# Tuning a minibinder against a Polaribacter sorting-domain protein

The starting design, a 63-residue minibinder, lays four strands and its tail against a secretion system C-terminal sorting domain-containing protein from Polaribacter. All structures and outcomes here come from computation, not experiment.

Target, possibly a single domain: MKTLKKITLVALMLGTLMGYANEDKNTTDKKAKRTVKVEFKNVKKGQSLTIKDNQGTAFYSNEIKNSGNYSRIFNFSALEDGIYSAELNKDFEIHIKEFYVKNGLVTFLNNNNEKVFKPVIRAKENLIYVSKLAFKQESVKIIIHYNDEVVLSETLVGKELQRAYKLSKNKTGKYKIVVISDNRSYIKEFTL

Starting design: MKKTFTYENKEYEYEVFPSAKDGDATYFYLLAKDPESGKEAIATAKKIGDKFTVLKLSYLKEI

The predicted pose of the binder on its target:
Amino acid sequence: MKTLKKITLVALMLGTLMGYANEDKNTTDKKAKRTVKVEFKNVKKGQSLTIKDNQGTAFYSNEIKNSGNYSRIFNFSALEDGIYSAELNKDFEIHIKEFYVKNGLVTFLNNNNEKVFKPVIRAKENLIYVSKLAFKQESVKIIIHYNDEVVLSETLVGKELQRAYKLSKNKTGKYKIVVISDNRSYIKEFTL
Amino acid sequence: MKKTFTYENKEYEYEVFPSAKDGDATYFYLLAKDPESGKEAIATAKKIGDKFTVLKLSYLKEI
Repeated sequence: MKTLKKITLVALMLGTLMGYANEDKNTTDKKAKRTVKVEFKNVKKGQSLTIKDNQGTAFYSNEIKNSGNYSRIFNFSALEDGIYSAELNKDFEIHIKEFYVKNGLVTFLNNNNEKVFKPVIRAKENLIYVSKLAFKQESVKIIIHYNDEVVLSETLVGKELQRAYKLSKNKTGKYKIVVISDNRSYIKEFTL
Repeated sequence: MKKTFTYENKEYEYEVFPSAKDGDATYFYLLAKDPESGKEAIATAKKIGDKFTVLKLSYLKEI
């Protein structure tokens, strides 16, 4: 069954429920619920919230209209059983909240404050700059194409990942930089 | 007014691009030039309050 039909259920949740909070002061366990509050701090207009299935396919996407703290109640009860992620795509980082659905009940996973930093790719004349904050020492792969042929493939490991490349001015044409970071692909294209 | 930072006893002119926050820290990606050779460099810096620290500097690689 195609996952696109799940979008209809998410649209029914636009800001209609407030005060869905766990006020049981004697419990710390995370109980499964049919409706849940998805919260992100310090969002900005133009950022986006996506919700993805375990294959990384987005079935919900919404652009943030107002800066500030984001809080929205969702009903996920019609989602198929499985693991999902709510991702807030900020300018230079992605905040990730993973949750599990079973029989229409949602449980957020314990490490719900996960974020990844996006690599930054800049091209200026014949110079390419790539930077990434990789505090967990995750690797980053950089692939540079010239006229659709790979001319560089490099893997970086470390915390402050950074490379500056100088291209030959003789090799005018189409360049594509692909940076693979945190199982995500980032692309910059330009002509020299 | 040109902005500079000092790293390993050299004073680099730089341009900020871009920044990200993590807790109380703001991290900056800096495009810089070596003041003696003029060679292009990239750096990562961290700011907490008024304290600004360059964490790493790397020179360009020709390809």

Below, positions up to 63 belong to the binder and higher numbers to the target. The binder's second and third strands cover a greasy face including F92, V120 and L133. Its fourth and fifth strands meet Q162, and its tail follows A164 to K166. The starting design is the current lead until a mutant displaces it.

## Y to F at position 27, L to M at 57, I to A at 63

Are these substitutions predicted to help or hurt? They hurt badly, and the mutant cannot be placed reliably on the target. In the lead, Y27 rests on L133 and F135, L57 grazes Q162, and I63 nestles among I144, L152, Y165 and L167. Alanine may underfill that hydrophobic patch, but the cause remains uncertain.

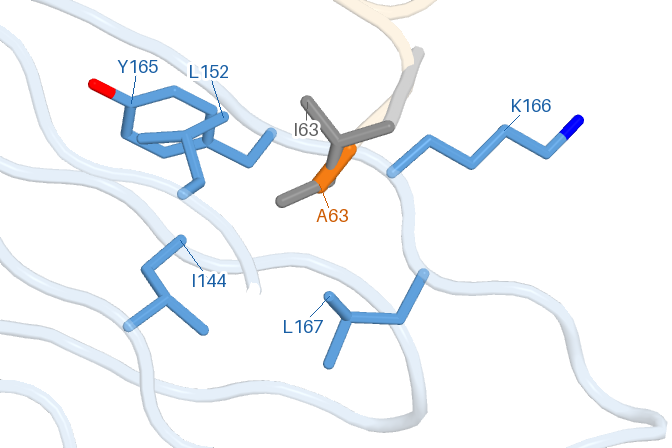
I to A at position 63 near target L152, Y165 and L167, with the old side chain gray, the new one orange and target residues blue. Dashes in these pictures mark polar contacts in a single prediction; a bond that most other predictions lack is treated as absent in the text.

## K to M at position 56, L to M at 60

Would this mutant lose grip on the target? Yes, its predicted grip loosens. On strand five, K56 hydrogen-bonds to the backbone of E160 and, through its own backbone, to Q162. M56 keeps neither bond, although M60 in the tail gains L127. A side chain without a polar tip may suit the charged surroundings of 56 poorly.

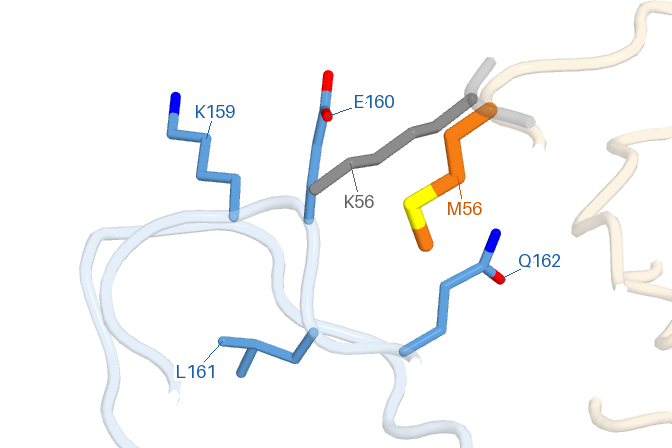
K to M at position 56 beside target E160 and Q162.

## K to Y at position 21, Y to L at 29

Which way should affinity shift? Downward, by prediction. Y29 on strand three spans V120, S131 and L133, whereas leucine reaches only S131. Position 21, previously marginal, now meets L133, but neighboring D22 loses its salt bridge to K115. Either substitution could be responsible.

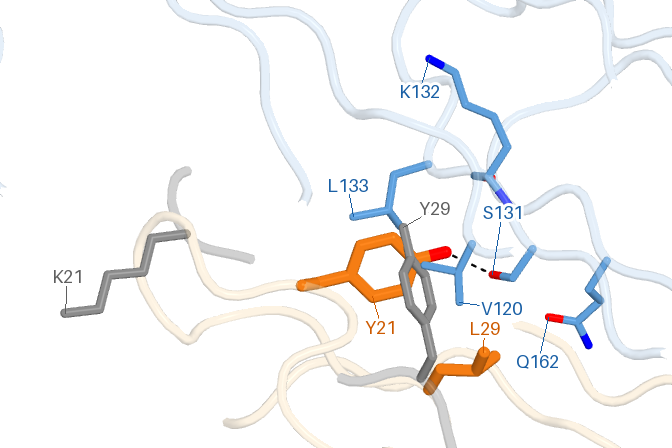
Y to L at position 29 and K to Y at 21, with target V120, S131 and L133.

## L to A at position 31, S to T at 58, I to V at 63

Is this mutant expected to bind less well than the current lead? No, it should bind far better, and it becomes the lead. A31 on strand three still touches Y129, and T58 on strand five retains serine's hydrogen bond to Q162. V63 gives up I144 but holds L152, Y165 and L167. These nearly unchanged contacts do not explain the gain.

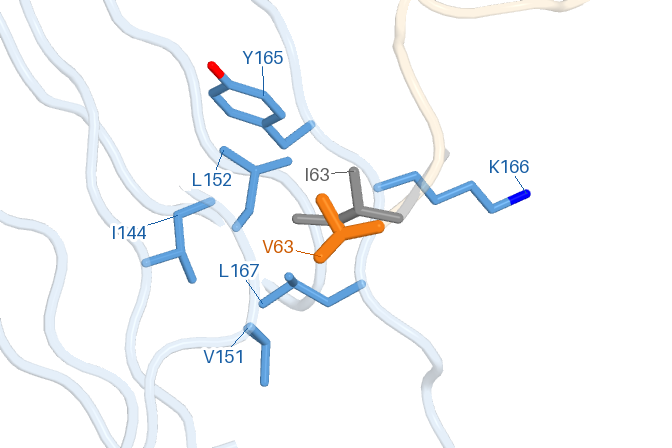
I to V at position 63 among target I144, L152, Y165 and L167.

## Y to L at position 29, A to G at 31

True or false: these substitutions would favor binding? False; they are predicted to disfavor it. L29 loses K-adjacent support at the target's 131–133 stretch, keeping S131 but giving up L133 and tyrosine's hydrogen bond to its backbone. G31 scarcely reaches Y129. Both mutants with L29 fall behind, suggesting that the broad ring matters, though glycine could also loosen the strand.

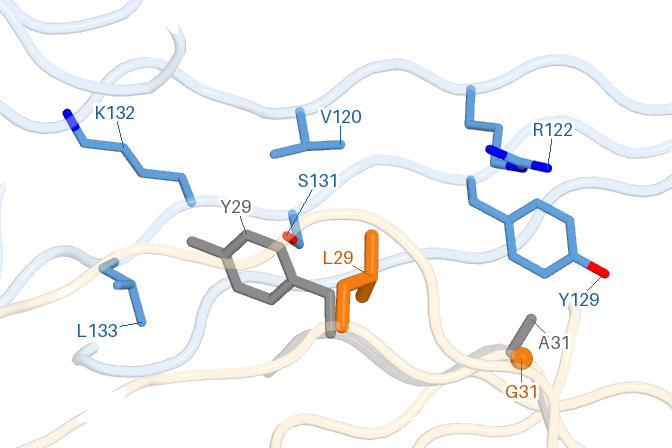
Y to L at position 29 and A to G at 31, facing target V120, Y129 and L133.

## K to Y at position 56, L to A at 60

Does this pair help or hurt predicted binding? It helps, and both substitutions carry forward. Y56 trades lysine's bond to E160 for a position against K159 and E160, keeping its backbone bond to Q162. A60 touches only A164, releasing K166, which now forms a salt bridge with E40. T58 also gains a hydrogen bond to E160. The smaller residue may make room for E40, but neither substitution is tested alone.

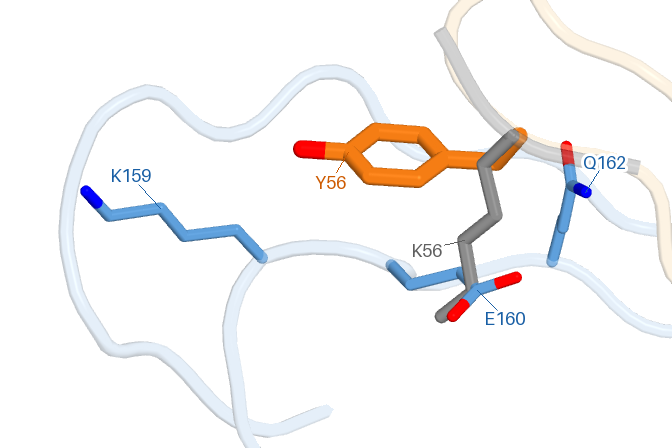
K to Y at position 56 beside target K159, E160 and Q162.

## E to S at position 40, Y to L at 56

If this mutant were made, would its grip weaken? Yes, a looser hold is expected. S40 on strand four keeps L127 but cannot pair with the charge of K166. L56 leaves K159 and E160 for Q162, and T58 loses its bond to E160. Like methionine, leucine may be too nonpolar here.

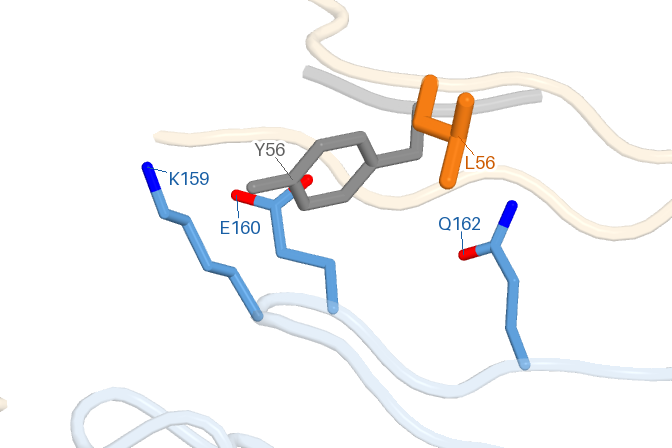
Y to L at position 56 near target K159, E160 and Q162.

## E to D at position 40, I to L at 42

Where does affinity go? It likely stays level, so the lead stands. The shorter D40 still forms the salt bridge with K166. On the same strand, L42 loses A164 but keeps Y129, Q162, R163 and the backbone bond to Q162. The essential chemistry appears preserved.

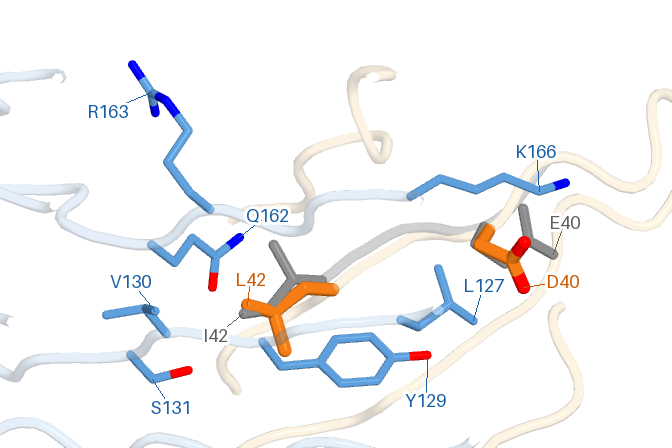
I to L at position 42 and E to D at 40, with target Y129, Q162 and K166.

## F to K at position 17, Y to K at 56, K to M at 61

Should this mutant bind less well than the current lead? No, it is predicted to bind about as well. K17 on strand two loses Y129 and brings a like charge near R122, while K56 recovers its bond to E160. M61 forfeits the salt bridge to E154 but keeps its backbone bonds to A164 and K166. Those bonds may matter more than the charge, or gains and losses may cancel.

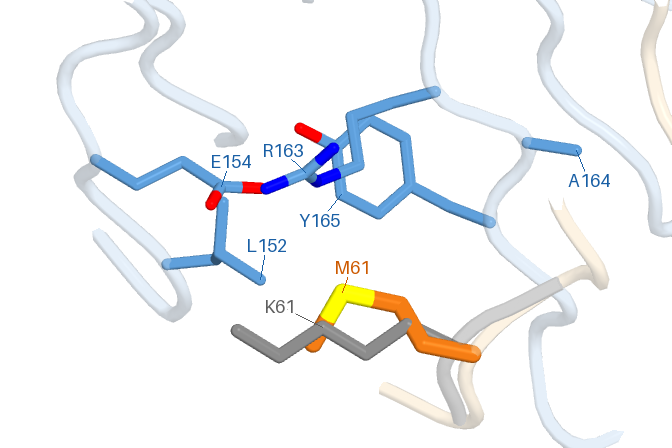
K to M at position 61 near target E154, A164 and Y165.

## Y to D at position 27, E to D at 40

Is it true that this pair would favor binding? No, the modelled effect is unfavorable. D27 on strand three abandons L133 and F135 and lies against the similarly charged E160, despite gaining a backbone bond there. D40 keeps its salt bridge and was tolerated earlier, so suspicion falls on replacing the ring with an acid.

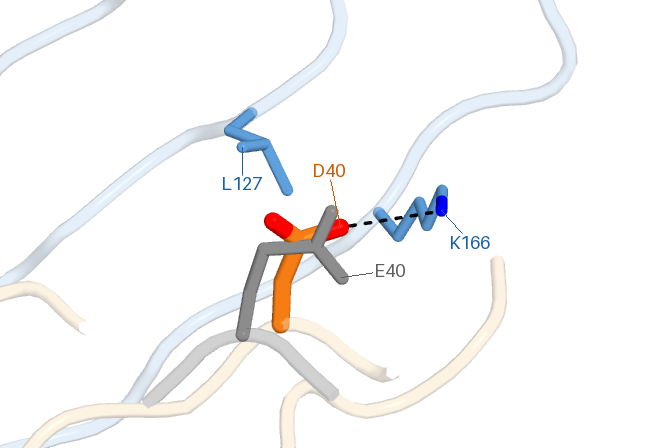
E to D at position 40 beside target L127 and K166.

## P to A at position 18, A to I at 20

Would these substitutions help or hurt? They are predicted to help, and the mutant takes the lead. On strand two, A18 keeps proline's contacts with F92 and V120. Where A20 only brushed L133, I20 engages F92, F117 and L133, and E15 gains a salt bridge to R122. Better hydrophobic filling is a plausible reason, though removing proline may also ease the strand.

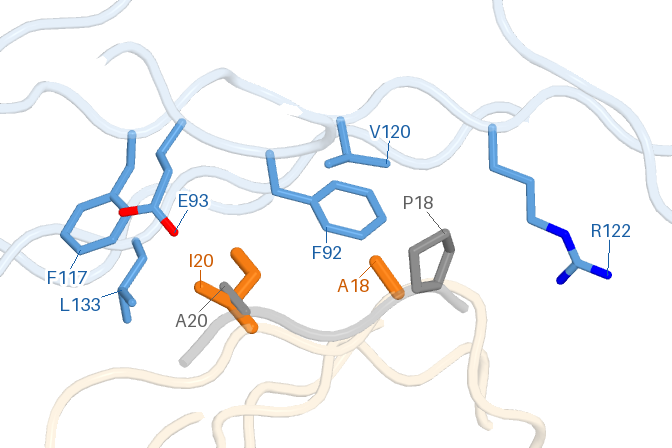
P to A at position 18 and A to I at 20, against target F92, F117, V120 and L133.

## K to L at position 21, A to N at 60, E to D at 62

Would the grip loosen here? No, its computed strength is about the same. Positions 21 and 62 remain on the fringe, and N60 touches A164 as alanine did. The salt bridge from E40 to K166 disappears, which suggests it is dispensable.

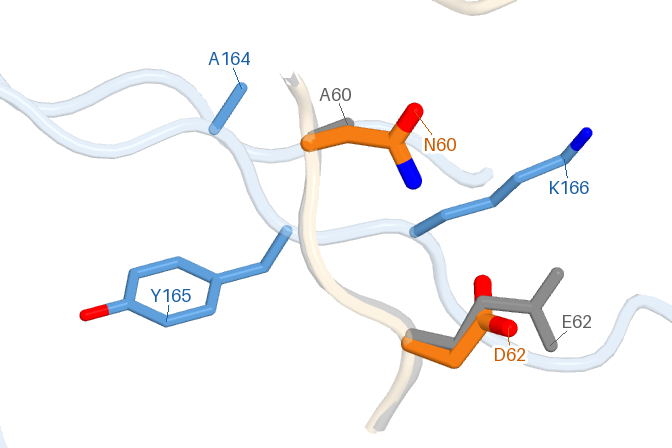
A to N at position 60 and E to D at 62, near target A164 and K166.

## S to T at position 37, Y to K at 56, V to I at 63

In which direction should affinity move? Neither; little change is expected. Loop position 37 has no lasting target contact with either residue. K56 exchanges contact with K159 for its bond to E160, and I63 regains I144. Both reversions seem tolerated, so the earlier gains cannot simply be credited to Y56 and V63.

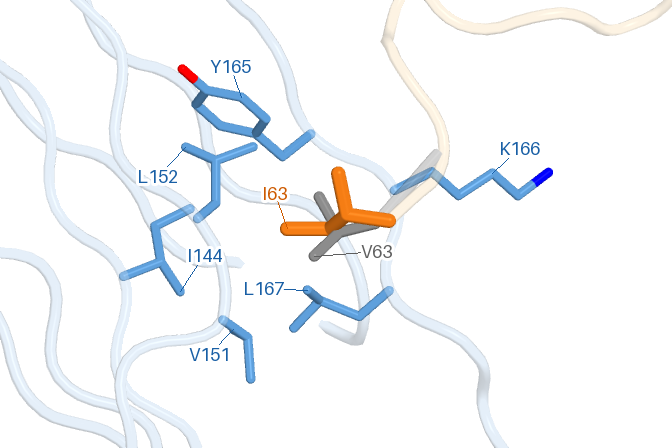
V to I at position 63 among target I144, L152, Y165 and L167.

## E to D at position 15, K to E at 21, I to V at 42

Does this mutant bind less well than the current lead? No, about equally in the prediction. D15 on strand two keeps the salt bridge to R122 but loses the one to K124, and E21 stays peripheral. V42 reproduces all of isoleucine's contacts, so a smaller branched side chain seems sufficient.

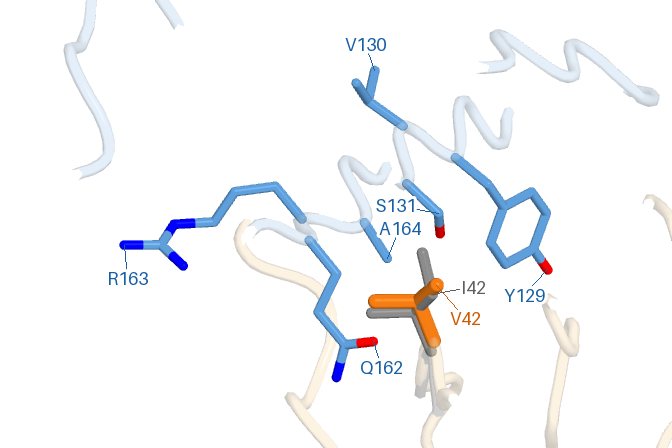
I to V at position 42 against target Y129, Q162, R163 and A164.

## T to Q at position 44, Y to R at 56, A to I at 60

True or false: this trio would favor binding? False; predicted binding is essentially unaffected. Q44 on strand four swaps threonine's hydrogen bonds to Q162 for bonds to S131 and the backbone of K132. R56 lies along E160 and Q162 without the backbone bond, while I60 adds Y165 and K166. New contacts may offset the lost ones.

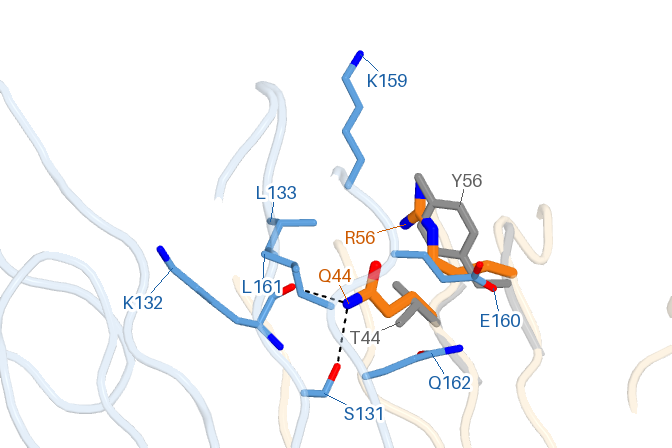
Y to R at position 56 and T to Q at 44, with target S131, K132, E160 and Q162.

## E to V at position 40, A to I at 60, K to R at 61

Do these substitutions help or hurt? Neither, as modelled. V40 trades the K166 salt bridge for contact with Y129, and I60 again reaches Y165 and K166. R61 keeps lysine's salt bridge and backbone bonds but approaches the positive R163. Hydrophobic contact may compensate for less favorable charges.

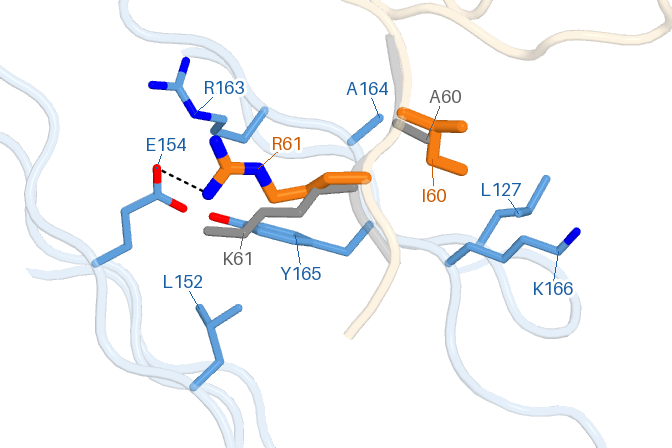
K to R at position 61 and A to I at 60, near target E154, R163, Y165 and K166.

## What this target wants

The best design is the mutant that introduced A18 and I20, which also carries A31, Y56, T58, A60 and V63. It is predicted to bind far better than the start, in a confidently modelled complex.

Final design: MKKTFTYENKEYEYEVFASIKDGDATYFYLAAKDPESGKEAIATAKKIGDKFTVLYLTYAKEV

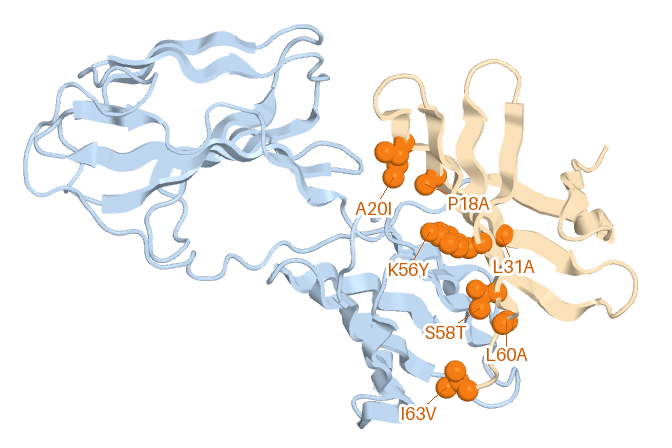
The final complex, with the target pale blue, the binder pale orange and side chains that differ from the start as orange spheres.

The predictions favor covering the target's greasy face with a branched hydrophobe at 20, paired with alanine at 18, and tyrosines at 27 and 29. Position 31 does well with alanine against Y129. At 42, isoleucine, leucine or valine all serve while preserving the backbone bond to Q162, and threonine at 58 adds hydrogen bonds nearby. Position 56 appears to want a long side chain with a polar tip: tyrosine, lysine or arginine.

In the tail, the predictions favor backbone pairing with A164 and K166, and valine or isoleucine at 63 against L152, Y165 and L167. Position 60 is permissive, and the salt bridges from 40 and 61 look optional. The choices to avoid are leucine at 29, an acid at 27, methionine or leucine at 56, and possibly glycine at 31 or alanine at 63, though each was tested only alongside other substitutions.